Q: The target is a PadR family transcriptional regulator from the Terrabacteria group.

Target sequence: MADIRKQIKKGLLEIAVLDLLLEDDSYGYVIIQKLKEYSDGIFDLKEGTLYPILYRLEDSKYIESYWKTMNELRSKPRKYYKITNEGRKVFSEILEDYNFITGGLNSILNRRKEGKGV

Starting minibinder: QSYKFTDETFEELARLQVEEKIEEGEEVGLEEVEEMAEEAADYFSPEELAKLREALKKYIEELQQ

Predicted structure:
């Protein structure tokens, strides 16, 4: 089985990626830098982990991609990602589910702090 | 989790991973294939990693010609 810590991060990564793309269209390197920066290093990904996530999100129609040339005559185009309307909808639903589930977990965890017979 | 990657998908992922590293100035050669494949170890099964590894090797060999 996968490490529990890694499973928790993996389950949250799609939420984080969709949120970043709600702000701006972006490409893989920038997504990796923002995940690390905004999470204070908690989401420290390599390209090999990020691109399968992006591919799955695109195949699910939650994001879509396009090619953009940074310096037209001197570099290859980069693959940019943008969130779709379906992706915006699913992000809202997942965030509600996250809050509901974590609320339930916190209720379990806080039973001992409330002095309920321990 | 039930999502299935095809062989064509692994070829595309390999190209993206290699091209991004080149664009950022990182070294990309056959000696880096194992490390590059291991970047995805948290996401892929051993069977999927083997497919990614072969796709990485193939693309890098094409670039070196």
């Amino acid at each position: 089985m996968a490490d529990i810590r890694k499973q928790i991060k993996k389950g949250l990564l799609e939420i984080a990626v969709l949120d970043l793309l709600l702000e701006d269209d972006s490409y893989g390197y920038v997504i990796i830098q923002k995940l690390k920066e905004y999470s204070d290093g908690i989401f420290d990904l390599k390209e090999g982990t990020l691109y399968p996530i992006l591919y799955r999100l695109e195949d699910s129609k939650y994001i879509e991609s396009y090619w953009k040339t940074m310096n037209e005559l001197r570099s290859k185009p980069r693959k940019y990602y943008k969130i779709t309307n379906e992706g915006r909808k699913v992000f809202s639903e997942i965030l509600e589910d996250y809050n509901f589930i974590t609320g339930g977990l916190n209720s379990i965890l806080n039973r001992r702090k409330e002095g309920k017979g321990v | 989790q039930s999502y299935k990657f095809t062989d064509e998908t692994f070829e595309e992922l390999a190209r993206l991973q290699v091209e991004e590293k080149i664009e950022e100035g990182e070294e990309v050669g056959l000696e880096e294939v194992e490390e590059m494949a291991e970047e995805a170890a948290d996401y892929f099964s051993p069977e999927e990693l083997a497919k990614l590894r072969e796709a990485l090797k193939k693309y890098i060999e094409e670039l070196q010609q």

A: The structures and outcomes here are all model predictions, so experiments might show something different.

Q: What do E23N in the binder's first helix and A40I in its second do together?

A: The variant ranks lower than the starting design, which remains the template for further replacements. In the template, binder Glu23 forms a salt bridge with target Arg78, and binder Ala40 rests against target Gly48. The variant has no reliable pose, so lost charge and crowding by the branched isoleucine are only possible explanations.

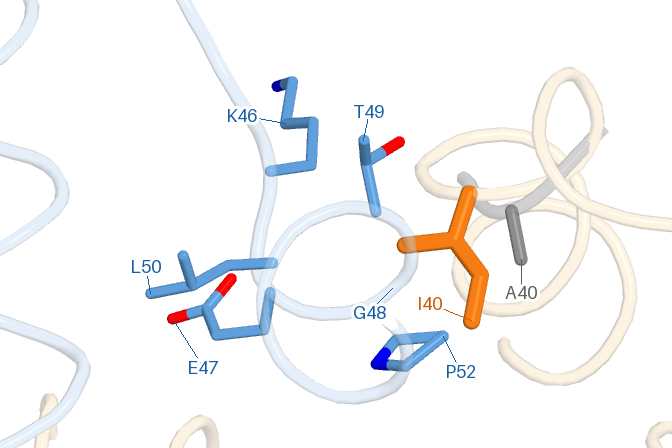
A40I, overlaid on the earlier pose near target Gly48 and Thr49, with the old side chain gray, the new one orange and target residues blue. Here and below, any dashes link polar atoms that lie close in one sampled model; some don't hold up in repeat predictions, and the text doesn't count them.

Q: And Q17M, in the first helix?

A: It ranks about level, so the template stays. Binder Gln17 only grazes target Glu47, Gly48 and Tyr51, whereas methionine settles against Gly48. Binder Tyr3 and Phe5 lose contacts, which may offset that gain.

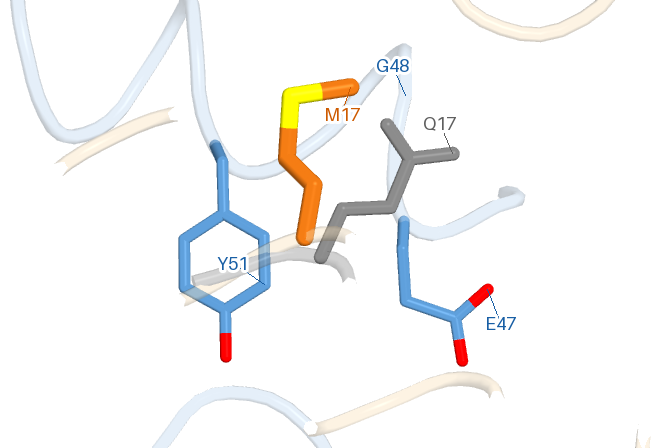
Q17M beside target Glu47, Gly48 and Tyr51.

Q: What about Q1V at the N-terminus with E12R in the first helix?

A: That pair ranks lower. Binder Gln1 scarcely reaches target Arg56, but binder Glu12 forms a salt bridge with target Lys79. Arginine would put two positive charges together there, a plausible cause, though the replacements come together and the variant cannot be placed with confidence.

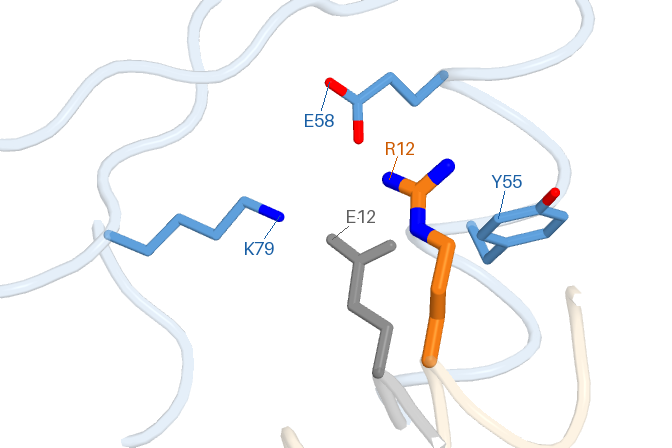
E12R near target Tyr55, Glu58 and Lys79.

Q: How does E39M fare in the second helix?

A: It ranks lower. Binder Glu39 lies against target Lys46 and hydrogen bonds to the backbone of target Gly48. Methionine's side chain is poorly suited to such a bond, which may matter, but no dependable pose emerges to confirm it.

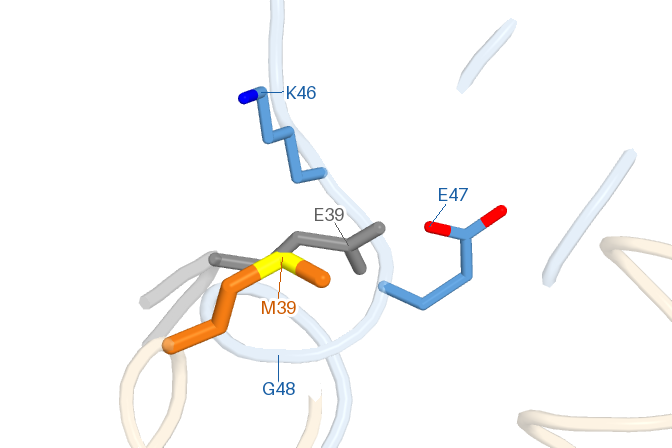
E39M near target Lys46, Glu47 and Gly48.

Q: And L13E, in the first helix?

A: This variant ranks lower too. Binder Leu13 nestles among target Tyr51, Pro52 and Tyr55. The new pose is uncertain, but burying a carboxylate against those rings would probably cost it favorable interactions with water.

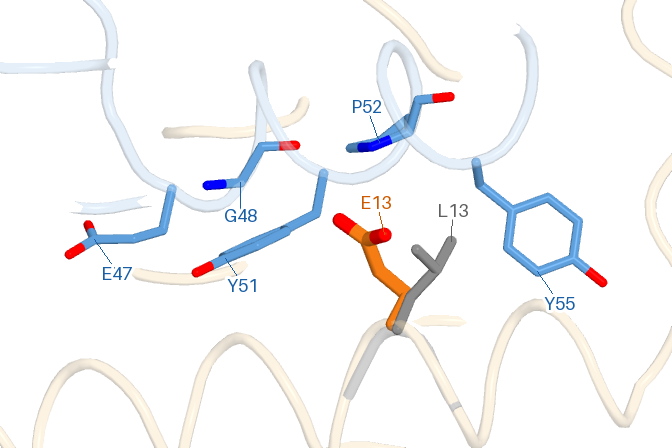
L13E, overlaid on the earlier pose near target Tyr51, Pro52 and Tyr55.

Q: What happens with E23M and E24W, at the end of that helix?

A: The rank is essentially unchanged, and neither is kept. Both binder glutamates give up salt bridges to target Arg78. Methionine leans on that arginine instead, while tryptophan maintains the contact with target Tyr29. Nonpolar packing may roughly repay the lost charge pairing.

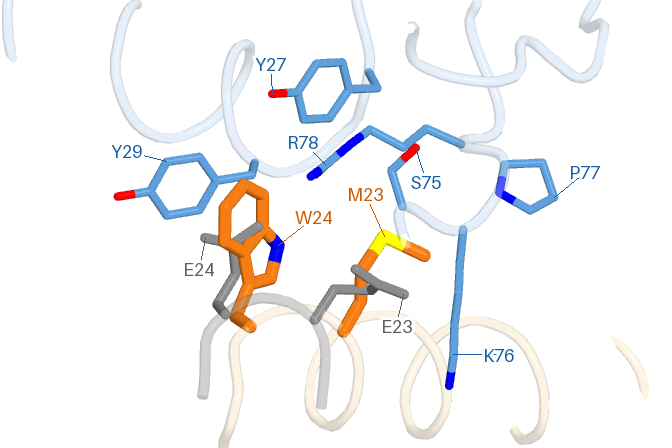
E23M and E24W near target Tyr27, Tyr29 and Arg78.

Q: What does R15Y do, midway along the first helix?

A: It ranks higher and becomes the template. Binder Arg15 has no lasting contact, whereas tyrosine lies against target Trp67 and hydrogen bonds to the backbone of target Pro77. Binder Glu12 also gains contacts with target Tyr55, Trp67 and Lys79, although binder Tyr3, Phe5 and Leu13 lose some. An aromatic ring with a polar tip seems well matched to a tryptophan beside an available backbone group.

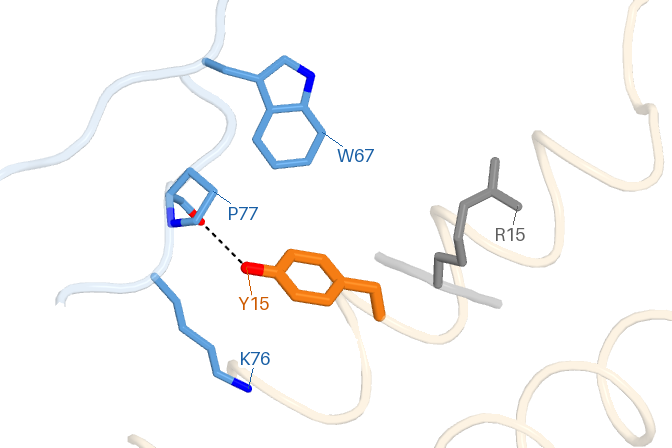
R15Y beside target Trp67, Lys76 and Pro77.

Q: And S2R, in the N-terminal loop?

A: It ranks about even with the new template and is left behind. Neither serine nor arginine steadily touches the target from here.

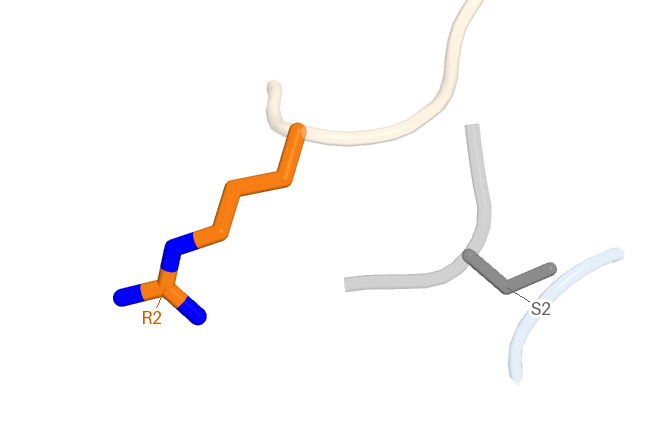
S2R, with the old binder overlaid on the new pose and no target residue near enough to draw.

Q: How about E20R, in the first helix?

A: The variant ranks lower. Binder Glu20 touches target Gly28, Tyr29, Glu47 and Tyr51, hydrogen bonding to Tyr51 and the Tyr29 backbone. Arginine turns repulsion from Glu47 into a salt bridge but loses both hydrogen bonds. Its length may fit this site poorly despite the complementary charge.

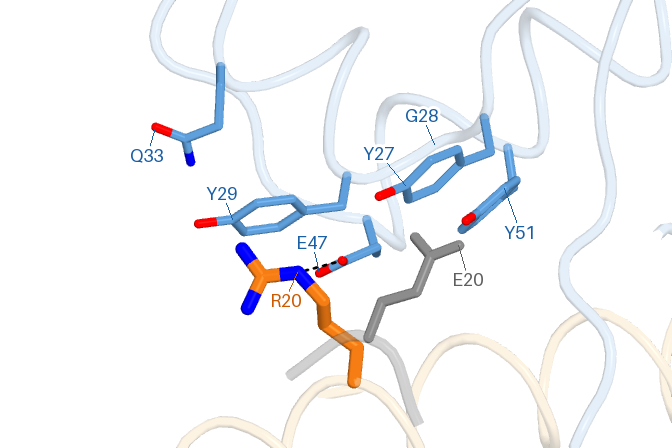
E20R among target Tyr29, Glu47 and Tyr51.

Q: What about A41E, in the loop after the second helix?

A: There is little change in rank, so the template stands. Neither side chain holds a contact with the target, leaving the added charge without a partner there.

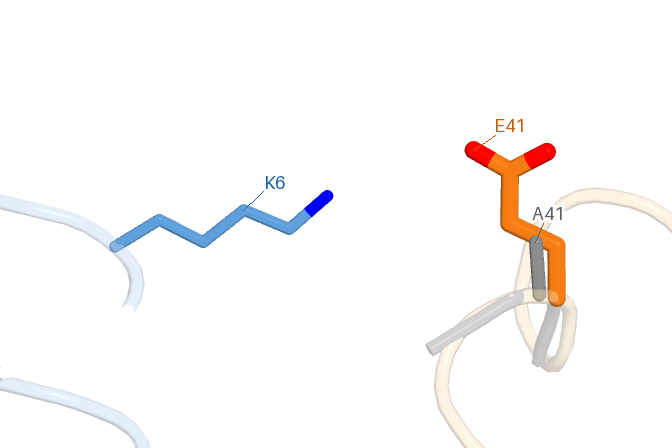
A41E with target Lys6.

Q: And E24P?

A: It ranks lower. Binder Glu24 rests on target Tyr29, a contact proline loses, and the salt bridge from binder Glu23 to target Arg78 also disappears. Proline lacks a backbone amide hydrogen and may distort the end of the helix.

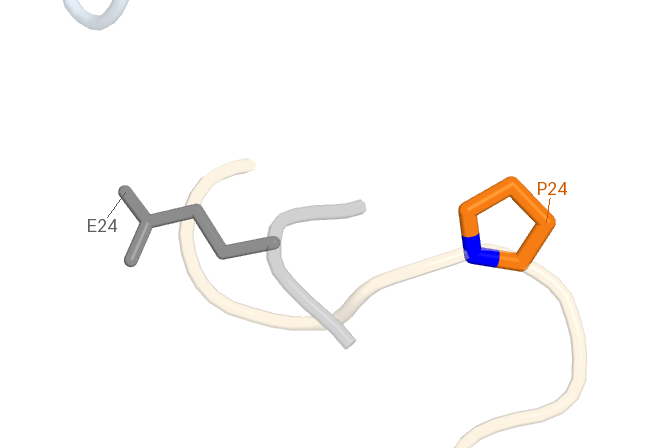
E24P, with the old binder overlaid on the new pose and no target residue near enough to draw.

Q: What comes of E20S together with E24H?

A: The pair ranks higher, and both enter the template. The two binder glutamates sit close to target Glu47, like charge against like. Serine and histidine each hydrogen bond to it instead, although serine gives up the other contacts at position 20. Histidine also keeps target Tyr29 and reaches target Ile32. Trading repulsion for hydrogen bonds probably helps, but neither replacement can be credited alone.

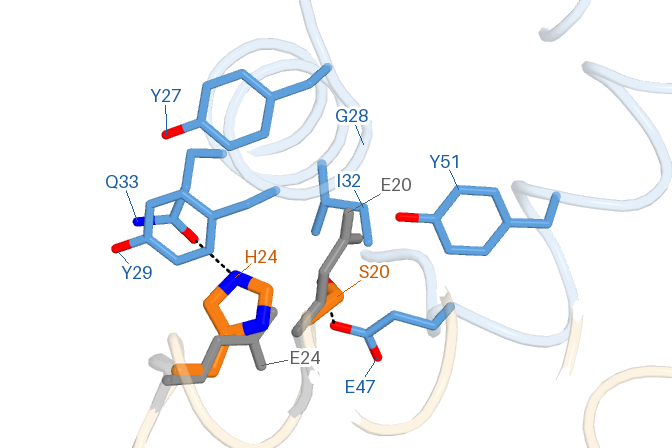
E20S and E24H near target Tyr29, Ile32 and Glu47.

Q: How does Q17M fare on this template?

A: Here it ranks higher and is carried forward. Binder Gln17 touches only target Glu47, while methionine covers target Gly48 too. Glycine leaves its backbone exposed, a surface that a flexible nonpolar chain can lie across. The same replacement makes no difference on the starting design, so its value appears to depend on its surroundings, perhaps including the smaller binder Ser20.

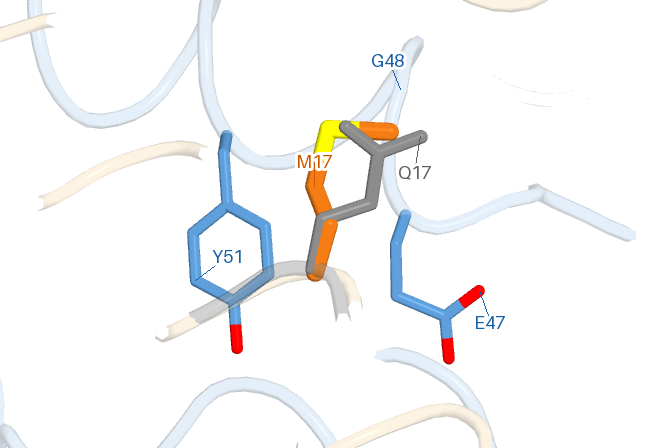
Q17M near target Glu47, Gly48 and Tyr51.

Q: What about L13Y with E19L, both in the first helix?

A: This variant ranks far lower. Tyrosine keeps the leucine's contacts with target Tyr51 and Tyr55 and adds target Pro52, but binder Glu12 no longer lies against Tyr55. At binder position 19, leucine touches target Lys76 and Arg78 while forfeiting glutamate's salt bridge to Lys76. Crowding, the missing charge or both could be responsible.

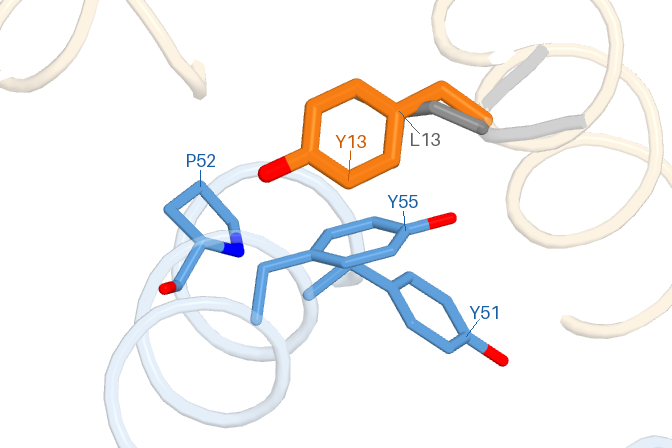
L13Y beside target Tyr51, Pro52 and Tyr55.

Q: And M17N?

A: Asparagine ranks lower. It still touches target Glu47, but exchanges methionine's packing against target Gly48 for a hydrogen bond to that residue's backbone. Together with the glutamine comparison, this suggests that the template benefits more from nonpolar cover here than from an amide.

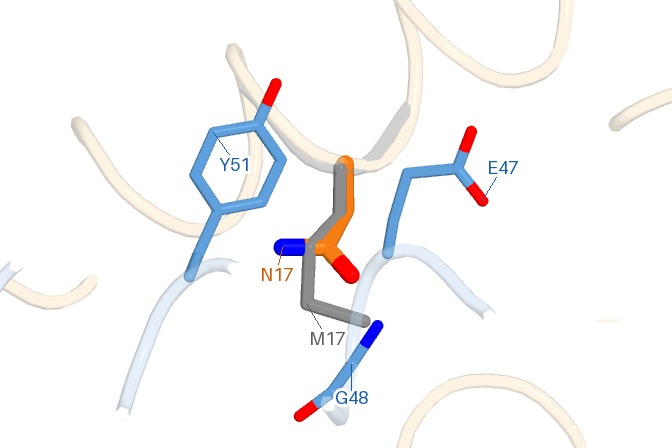
M17N beside target Glu47, Gly48 and Tyr51.

Q: What does H24Q do?

A: The two rank about equally, and histidine stays. Glutamine preserves the contact with target Tyr29 and the hydrogen bond to target Glu47, losing target Ile32 but bonding to target Gln33. Either neutral polar side chain seems to serve.

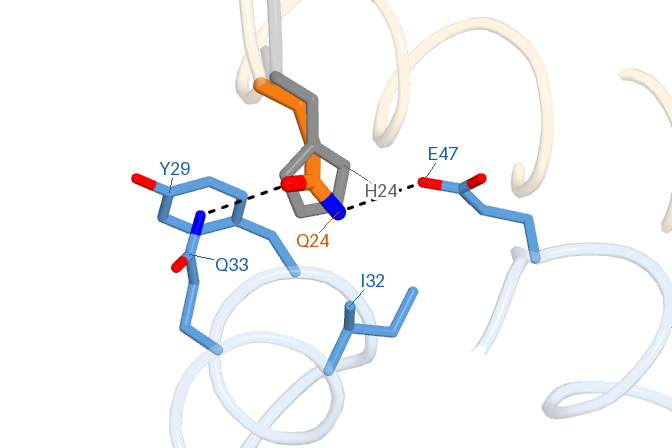
H24Q among target Tyr29, Ile32, Gln33 and Glu47.

Q: How about D42K, in the loop after the second helix?

A: The rank hardly moves, and the template is retained. Binder Asp42 forms a salt bridge with target Lys6, whereas lysine finds no steady partner. That pairing seems dispensable, perhaps because it lies at the rim of the interface.

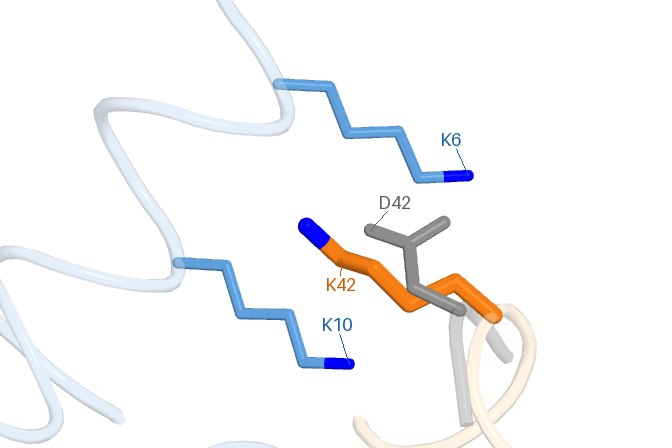
D42K near target Lys6 and Lys10.

Q: And E23H combined with E39P?

A: Together they rank far lower. At binder position 23, histidine touches target Tyr27 and Tyr29 but loses glutamate's hydrogen bond to Tyr27 and salt bridge to target Arg78. At binder position 39, proline remains against target Lys46 and Gly48, but lacks the hydrogen bond to the Gly48 backbone and may strain the second helix. Their shares of the loss cannot be separated.

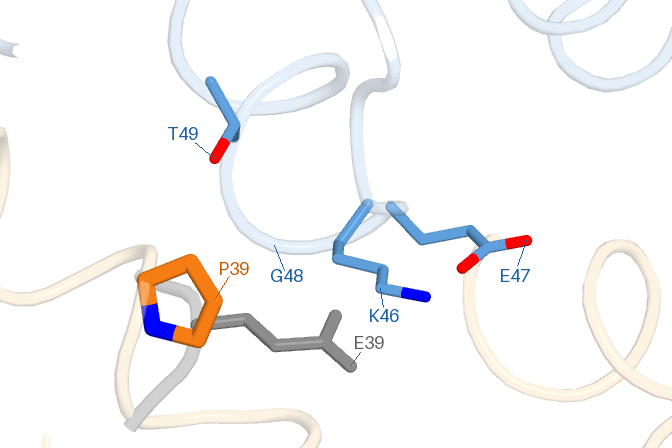
E39P near target Lys46, Glu47, Gly48 and Thr49.

Q: What happens with E12Q?

A: It ranks far lower. Binder Glu12 lies against target Tyr55, Trp67 and Lys79, with a hydrogen bond to the tyrosine and a salt bridge to the lysine. Glutamine keeps Trp67 but loses Tyr55 and offers Lys79 only a hydrogen bond. Since the two side chains are nearly the same size, the negative charge is probably what matters.

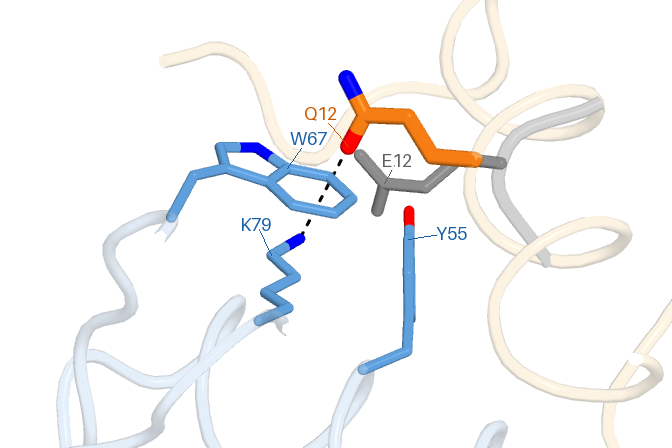
E12Q beside target Tyr55, Trp67 and Lys79.

Q: Which design ranks highest overall?

A: The template carrying R15Y, Q17M, E20S and E24H, which ranks far higher than the start and has a confidently predicted interface.

Final sequence: QSYKFTDETFEELAYLMVESKIEHGEEVGLEEVEEMAEEAADYFSPEELAKLREALKKYIEELQQ

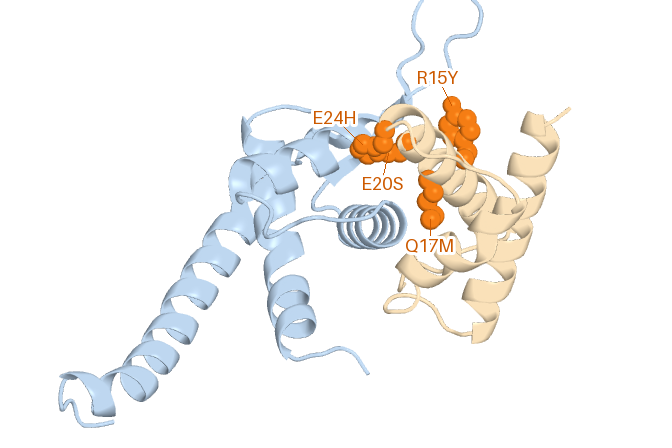
The whole final complex, with the target pale blue, the binder pale orange and the side chains changed from the start as orange spheres.

Q: What does this target want from a binder?

A: The predictions favor an interface carried mainly by the binder's first helix. They prefer an acid at position 12 facing target Lys79, leucine at 13 against target Tyr51 and Tyr55, and tyrosine at 15 reaching target Trp67 and Pro77. Around target Glu47 and Gly48, they favor methionine at 17 in combination with neutral hydrogen bonding residues: a small serine at 20 and histidine or glutamine at 24. Binder Glu39 in the second helix looks worth keeping, as do binder Glu19 and Glu23, though the evidence for those two comes only from paired replacements.

The predictions discourage removing the charge at binder position 12, adding an acid at 13, and placing asparagine at 17, arginine at 20 or proline in the contacting helices. Binder positions 2, 41 and 42 appear tolerant of change.